The target is a GIY-YIG domain-containing protein from candidate division TM6 bacterium GW2011_GWE2_41_16.

Target sequence, possibly a single domain: MFYVYVLKSLSFPDQIYVGFTNDVEQRFAAHNAGNSPHTKKYRPWTLEFYACFRNEKSAFEFEKYLKSCSGRAFMIKRLL

Starting binder sequence: MVTFTARRGPGGVELDASEPLSDPELARRIRAVLRELFSEDLGGVDEQRFRRAGERPEETFLEALEGIRDFLRELRRRNQ

The two are predicted to dock like this:
């Protein structure tokens, strides 16, 4: 189970977080519980998108893409 | 706000939407892209979820799906 997901801050709408996990529901709940120093400042988060890939390489490449400059533009235009 | 969840099921791709799809042409196109995304030819997406706000949730959902399909097609091309 290879999830790539995108969170958007409710209070700070310009704050977007891209992550990779084996369990998206657990990880999303952990972000909103304040268990991640990188994301706790901008709580609460909404889960805007996820995709579960069968292939770890495809998930890794998609996460890498979303974190690039061109992937950020794609994410803002198409996923958010 | 409409939430679209797609997953692999026994009869093919199952799409669950929090509001009924109202445009038959967009619905047909959405299901066609989902079949492609969930096919083994593109590395097999097993599940996706999107939140779509705004005036045209079906159209923006289709655009997001097409973007992910285009990404996966390019990834496959580079790996051949």
């Amino acid at each position: 189970m290879f999830y790539v997901y995108v969170l958007k801050s409710l209070s700070f709408p310009d704050q977007i977080y891209v992550g990779f996990t084996n369990d998206v529901e657990q990880r999303f709940a952990a972000h909103n519980a304040g268990n991640s120093p990188h994301t706790k400042k901008y709580r609460p988060w909404t889960l805007e998108f996820y995709a579960c890939f069968r292939n770890e390489k495809s998930a890794f490449e998609f996460e890498k893409y979303l974190k690039s400059c061109s992937g950020r533009a794609f994410m803002i235009k198409r996923l958010l | 706000m409409v939430t679209f969840t797609a997953r692999r099921g026994p009869g093919g791709v199952e799409l669950d939407a929090s509001e009924p799809l109202s445009d038959p042409e967009l619905a047909r196109r959405i299901r066609a892209v989902l079949r492609e995304l969930f096919s083994e030819d593109l590395g097999g997406v097993d599940e996706q979820r999107f939140r779509r706000a705004g005036e045209r949730p079906e159209e923006t959902f289709l655009e997001a799906l097409e973007g992910i399909r285009d990404f996966l097609r390019e990834l496959r091309r580079r790996n051949q």

All structures and binding outcomes here are a computer model's predictions, not measurements.

Problem: Round 1 applies D46W + R49L to the starting binder, the first incumbent. Its Asp46 and Arg49 form salt bridges with target Arg54 and Glu25, and backbone hydrogen bonds with target Cys52 and Tyr50, respectively. What happens when both become hydrophobic?

Solution: Computed binding holds steady, and the incumbent stays. Both salt bridges disappear, but the backbone bonds survive. Binder Trp46 lies against target Met1 and Arg54, and Leu49 against target Tyr50. The charges may be dispensable, or the new packing may compensate.

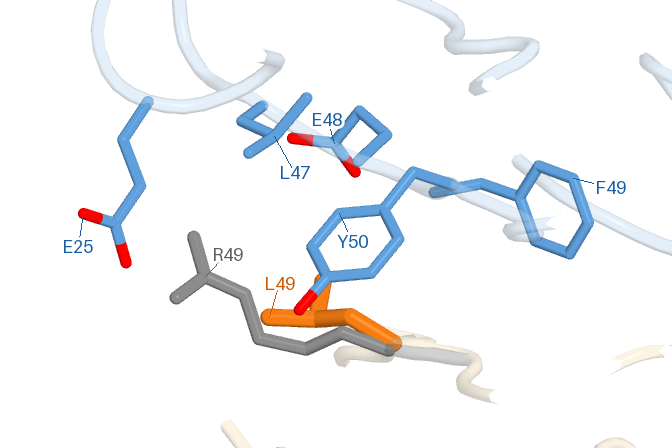
R49L beside target Glu25 and Tyr50, with the old side chain gray, the new one orange and target residues blue. In every panel, a dashed line is a polar contact in that particular model; the discussion ignores those that don't recur across predictions.

Problem: Round 2 tries D46V + F50Y. Binder Asp46 contacts target Cys52 and Arg54, while Phe50, on the same strand, rests against target Phe49 and Leu79. How does the pair fare?

Solution: The prediction is about level, so neither mutation is kept. Neither new residue holds a steady contact, while binder Ile68 gains one with target Phe74. The contacts do not explain why the losses cost so little.

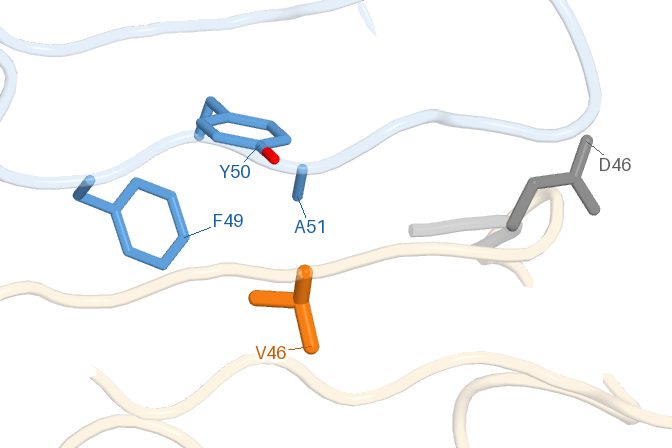
D46V near target Phe49, Tyr50 and Ala51, with the old binder overlaid on the new pose.

Problem: Round 3 brings G44A + R52W. Binder Gly44, in a loop, bonds backbone to backbone with target Arg54, and the strand's Arg52 hydrogen-bonds to the backbone of target Arg78 and Leu79. Which way does the prediction move?

Solution: It is a predicted loss. Binder Ala44 keeps its backbone bond, but Trp52 trades the arginine's bonds for contact with target Leu80. Either those missing bonds or reduced loop flexibility could be responsible.

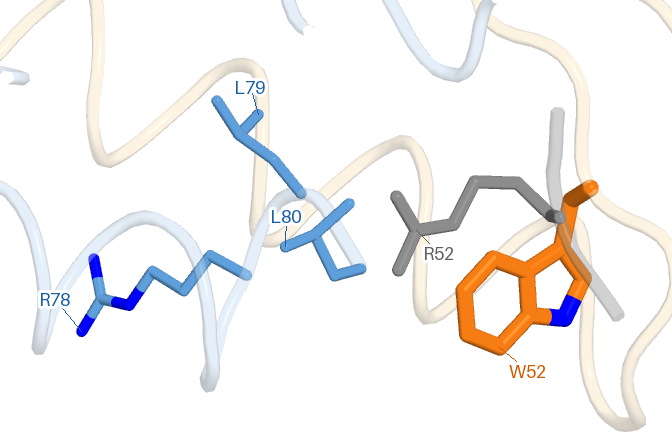
R52W alongside target Arg78, Leu79 and Leu80.

Problem: Round 4 puts I68P + L72D into the binder's second helix. Ile68 sits against target Phe49 and Phe62, and Leu72 against target Phe53. What follows?

Solution: Computed binding goes down sharply. The variant cannot be placed reliably, so its contacts are unknown. Proline disrupts helices and aspartate is costly to bury among aromatic rings, making either a plausible cause.

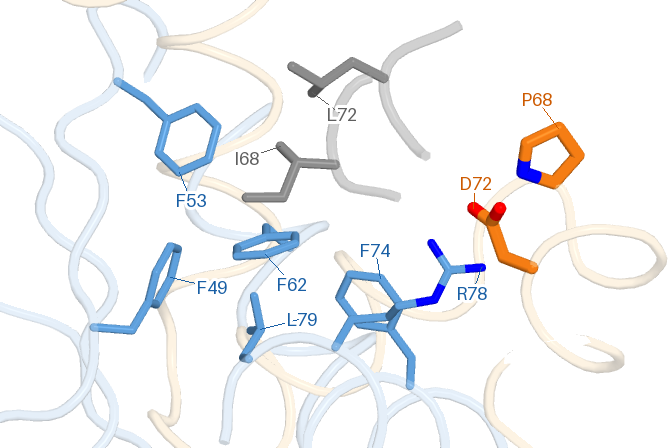
I68P + L72D overlaid on the earlier design's pose, near target Phe49, Phe53 and Phe62.

Problem: Round 5 tests R51K + G67D. Binder Arg51 hydrogen-bonds to target Thr46 and pairs with target Glu48 through both charge and backbone. In the binder's helix, Gly67 only grazes target Phe74. Does the balance change?

Solution: The prediction hardly moves, and the incumbent remains. Binder Lys51 retains the links to target Glu48 but loses Thr46, while binder Asp67 meets target Phe74 and forms a salt bridge with target Arg78. These changes may cancel.

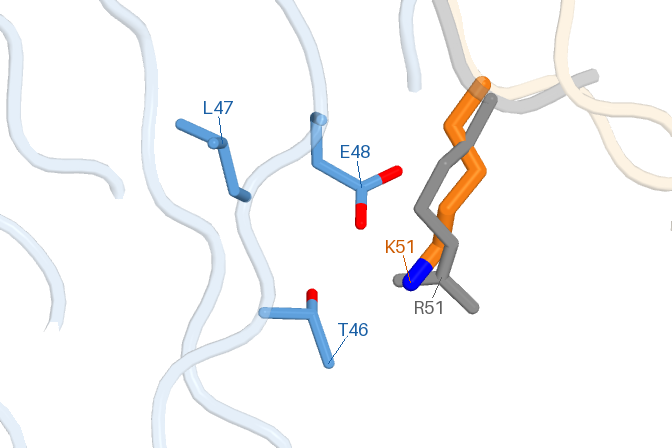
R51K next to target Thr46, Leu47 and Glu48.

Problem: Round 6 combines R8D + R52Y. Arg8, on the binder's first strand, lies near the similarly charged target Arg54, and binder Arg52 bonds to the backbone of target Arg78 and Leu79. What is the net effect?

Solution: The variant comes out behind in the prediction. Binder Asp8 gains a salt bridge with target Arg54, but Tyr52 merely brushes target Leu80. The lost hydrogen bonds may matter in this design, though the two mutations cannot be separated.

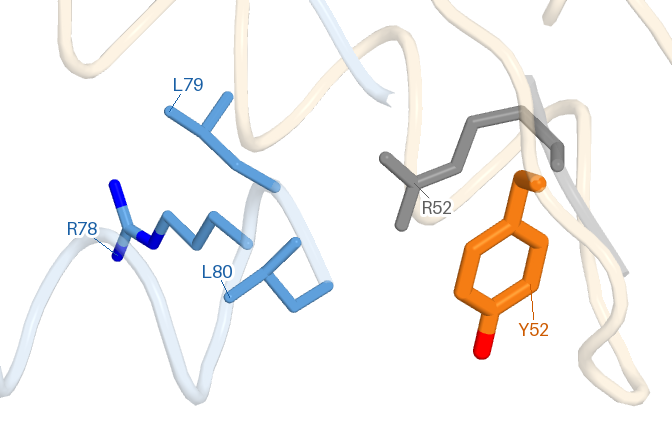
R52Y beside target Arg78, Leu79 and Leu80.

Problem: Round 7 makes R8Q + L75G. Binder Arg8 neighbors target Arg54, and the helix's Leu75 leans on target Ser58 and Glu61. How does this compare with the incumbent?

Solution: Computed binding goes down. Neither new residue keeps a stable contact, and binder Glu40 loses its salt bridge with target Arg54. Glycine removes packing and tends to loosen helices, which may outweigh any relief of charge repulsion.

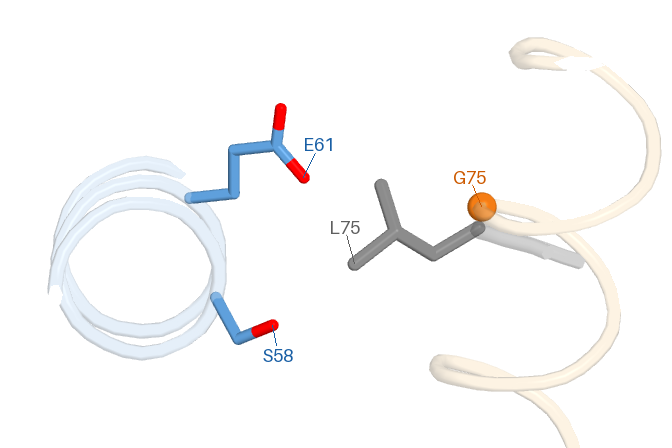
L75G opposite target Ser58 and Glu61.

Problem: Round 8 pairs R49K + F50Y. Binder Arg49 contacts target Glu25 and Tyr50, and binder Phe50 touches target Phe49 and Leu79. What do these substitutions do?

Solution: They produce a predicted tie and are set aside. Binder Lys49 holds on to target Tyr50 without reaching Glu25. The new tyrosine still touches target Leu79 and hydrogen-bonds to the backbone of target Arg78. Similar side chains seem to fill similar roles here.

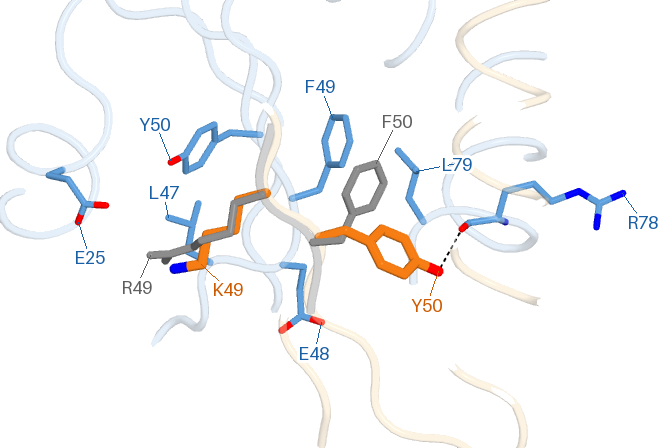
R49K + F50Y among target Glu25, Tyr50, Arg78 and Leu79.

Problem: Round 9 joins D46V + R49K. Binder Asp46 engages target Cys52 and Arg54, and binder Arg49 engages target Glu25 and Tyr50. How do the two mutations behave together?

Solution: They give a predicted gain, and this variant becomes the incumbent. The pose shifts: binder Val46 lies against target Phe49 and Ala51, while Lys49 bonds to the backbone of target Leu47 and Glu48. Binder Ser39 and Asp41 now hold target Arg54, and binder Leu42 covers target Phe53. Valine plausibly suits its nonpolar surroundings. Neither mutation brought a gain alongside F50Y, so the benefit seems to depend on the combination.

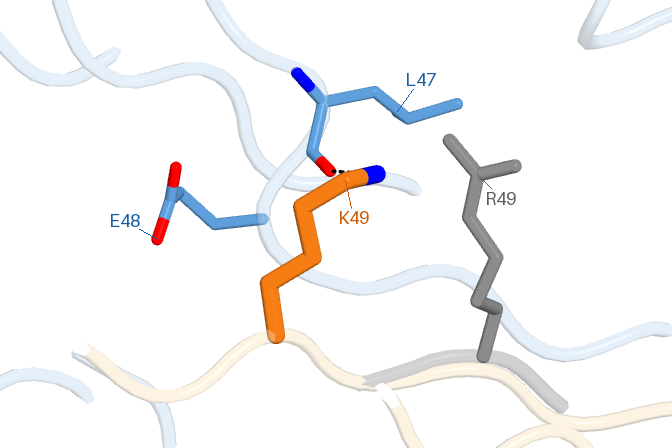
R49K near target Leu47 and Glu48, with the old binder overlaid on the new pose.

Problem: Round 10 adds T3V + Q48I. Thr3, on the binder's first strand, has no lasting target contact. Binder Gln48 now touches target Phe49 and Leu79 and bonds to the backbone of target Arg78 and Leu79. What results?

Solution: This variant comes out ahead in the prediction, and both mutations carry forward. The pose shifts again, restoring binder Gly44's bond to target Arg54 and binder Val45's contact with target Phe53. Ile48 settles against target Ala51, while Val3 makes no steady contact. Isoleucine favors strands and probably suits this nonpolar spot, though T3V could contribute through the binder's fold.

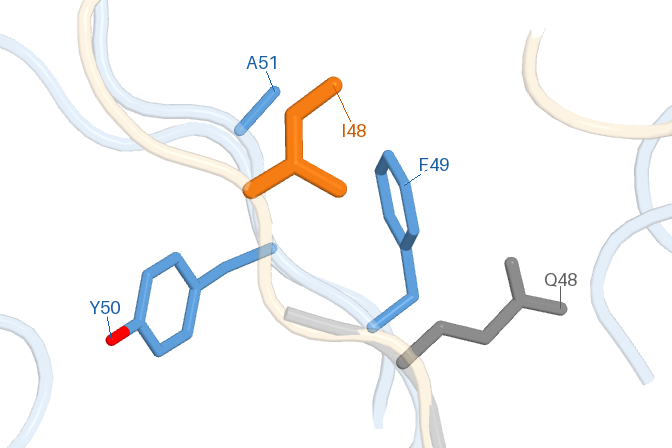
Q48I near target Phe49, Tyr50 and Ala51, with the old binder overlaid on the new pose.

Problem: Round 11 introduces G44V + K49S. Binder Gly44 shares a backbone bond with target Arg54, and Lys49 both touches target Tyr50 and pairs with its backbone. Where does this variant land?

Solution: A predicted loss leaves the incumbent in place. Both backbone bonds persist and Val44 reaches target Phe53 and Ser58, but binder Ile48 loses target Ala51, and binder Ile68 loses target Phe62 and Phe74. Extra bulk in the loop may disturb packing elsewhere. That fits round 3, although neither round changes Gly44 alone.

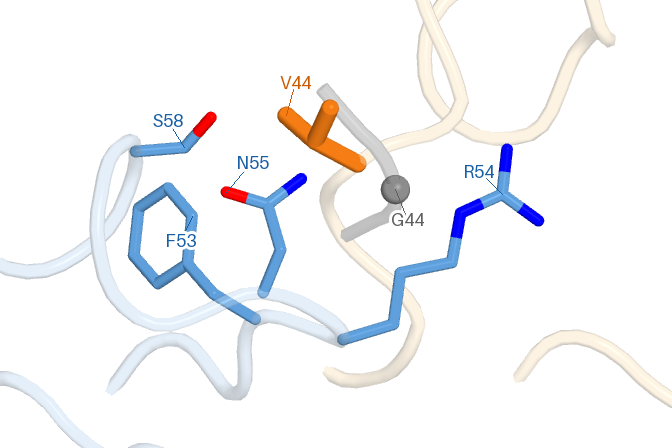
G44V amid target Phe53, Arg54, Asn55 and Ser58.

Problem: Round 12 tries E47P + F50Y. Binder Glu47 lies against target Tyr50, hydrogen-bonds to it and pairs with the backbone of target Cys52. Binder Phe50 touches target Leu79. What is the outcome?

Solution: The predicted loss is large. Pro47 keeps the bond to target Cys52 but loses target Tyr50, and neighboring binder Val46 loses its packing against target Met1 and Cys52. The new tyrosine bonds to the backbone of target Arg78. Since F50Y appears in earlier ties, strand distortion by proline is the likelier cause.

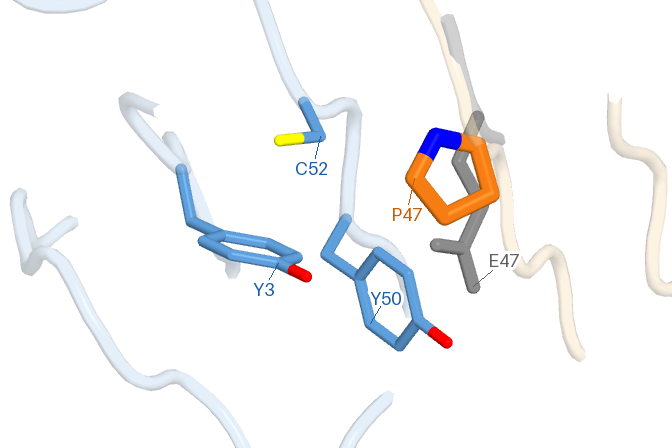
E47P facing target Tyr3, Tyr50 and Cys52.

Problem: Round 13 tests G43E + E47I. In the binder's loop, Gly43 skims target Phe53, Asn55 and Ser58, while binder Glu47 contacts target Tyr50 and Cys52. How does the prediction respond?

Solution: The variant falls far behind in the prediction. In a shifted pose, Glu43 takes over the backbone bond to target Cys52 and forms a salt bridge with target Arg54, while Ile47 moves to target Phe49. Binder Gly44, Val45 and Val46 each lose contacts, suggesting a less favorable strand alignment that either mutation could cause.

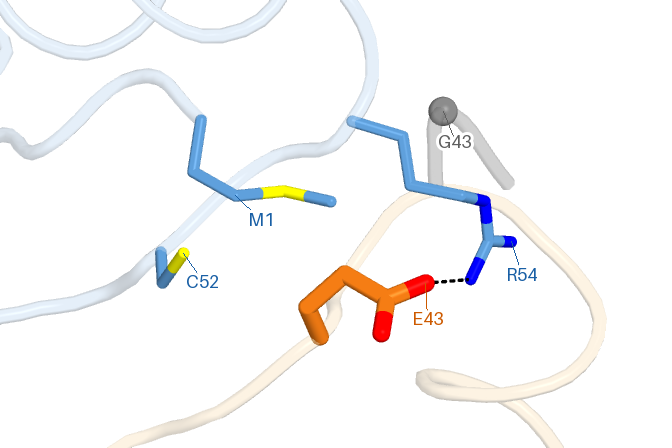
G43E near target Met1, Cys52 and Arg54, with the old binder overlaid on the new pose.

Problem: Round 14 makes V46I + K49Y. Binder Val46 touches target Met1 and Cys52, and Lys49 touches target Tyr50, each also making a backbone bond. What do larger side chains do here?

Solution: Computed binding drops steeply. Ile46 moves to target Phe53 and loses the bond to target Cys52, while Tyr49 spreads over target Leu47, Phe49 and Tyr50. The binder's helix also loses contacts at Ala64 and Ile68. The added bulk may unsettle both strand and helix, but this round cannot assign the blame.

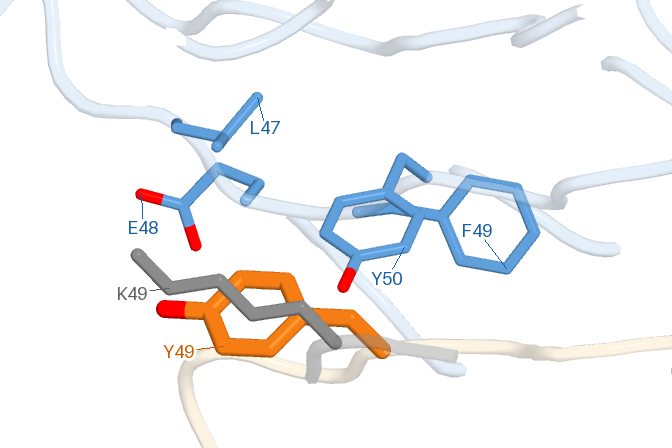
K49Y along target Leu47, Glu48, Phe49 and Tyr50.

Problem: Round 15 combines E47M + R52Y. Binder Glu47 engages target Tyr50 and Cys52, and Arg52 now touches target Leu80 and bonds to its backbone. What comes of removing both charges?

Solution: Predicted binding is essentially unchanged, and the incumbent stays. Met47 keeps the packing against target Tyr50 and the backbone bond to target Cys52, while Tyr52 only grazes target Leu79 and Leu80. Packing and strand shape may matter more than charge at binder position 47, and binder Arg52 appears replaceable in this setting.

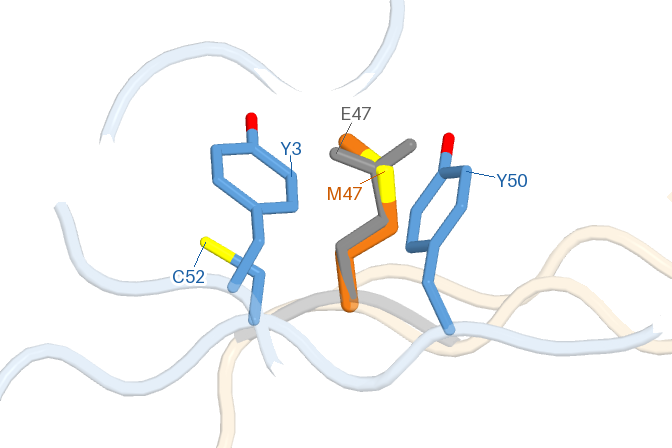
E47M facing target Tyr3, Tyr50 and Cys52.

Problem: Round 16 brings K49Y + L75R. Binder Lys49 lies along target Tyr50, and Leu75 rests on target Glu61. How does this pair compare?

Solution: The prediction is a draw, so neither is adopted. Tyr49 keeps its backbone bond and spans target Leu47 through Tyr50. Arg75 hydrogen-bonds to target Ser58 and forms a salt bridge with target Glu61. This points toward V46I as the trouble in round 14, unless the arginine is offsetting a cost of the tyrosine.

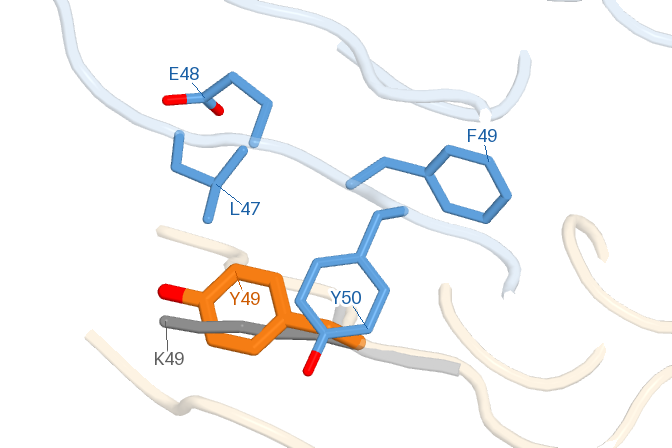
K49Y beside target Leu47 through Tyr50.

The best design is the incumbent from round 10, which carries T3V + D46V + Q48I + R49K and comes out far ahead of the start in the prediction.

Final binder sequence: MVVFTARRGPGGVELDASEPLSDPELARRIRAVLRELFSEDLGGVVEIKFRRAGERPEETFLEALEGIRDFLRELRRRNQ

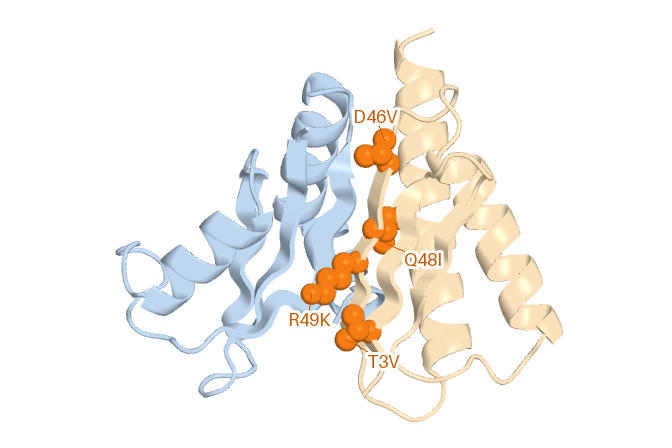
The final complex, with the target pale blue, the binder pale orange and side chains that differ from the start as orange spheres.

Against this target, the predictions favor a binder strand and loop whose backbone pairs with target Glu48, Tyr50, Cys52 and Arg54. The preferred binder combines flexible Gly44, hydrophobic Val45, Val46 and Ile48, and long side chains at 47 and 49 that lie against target Tyr50. An aromatic residue at binder position 50 meets target Leu79, and a positive one at 51 meets target Glu48. On the binder's helix, Ile68 and Phe71 cover the aromatic patch of target Phe49, Phe62, Tyr65 and Phe74, while binder Glu63 pairs with target Arg78, and leucine or arginine at 75 reaches target Glu61.

Because mutations come in pairs, individual cautions remain inferences. The predictions disfavor binders with proline in the contacting strand or helix, a replacement for Gly44, aspartate at 72 or glycine at 75, as well as G43E + E47I and probably V46I. No variant that adds a salt bridge through a mutated residue comes out ahead, so the predictions appear to favor backbone pairing and well-fitted nonpolar side chains over extra charge pairs.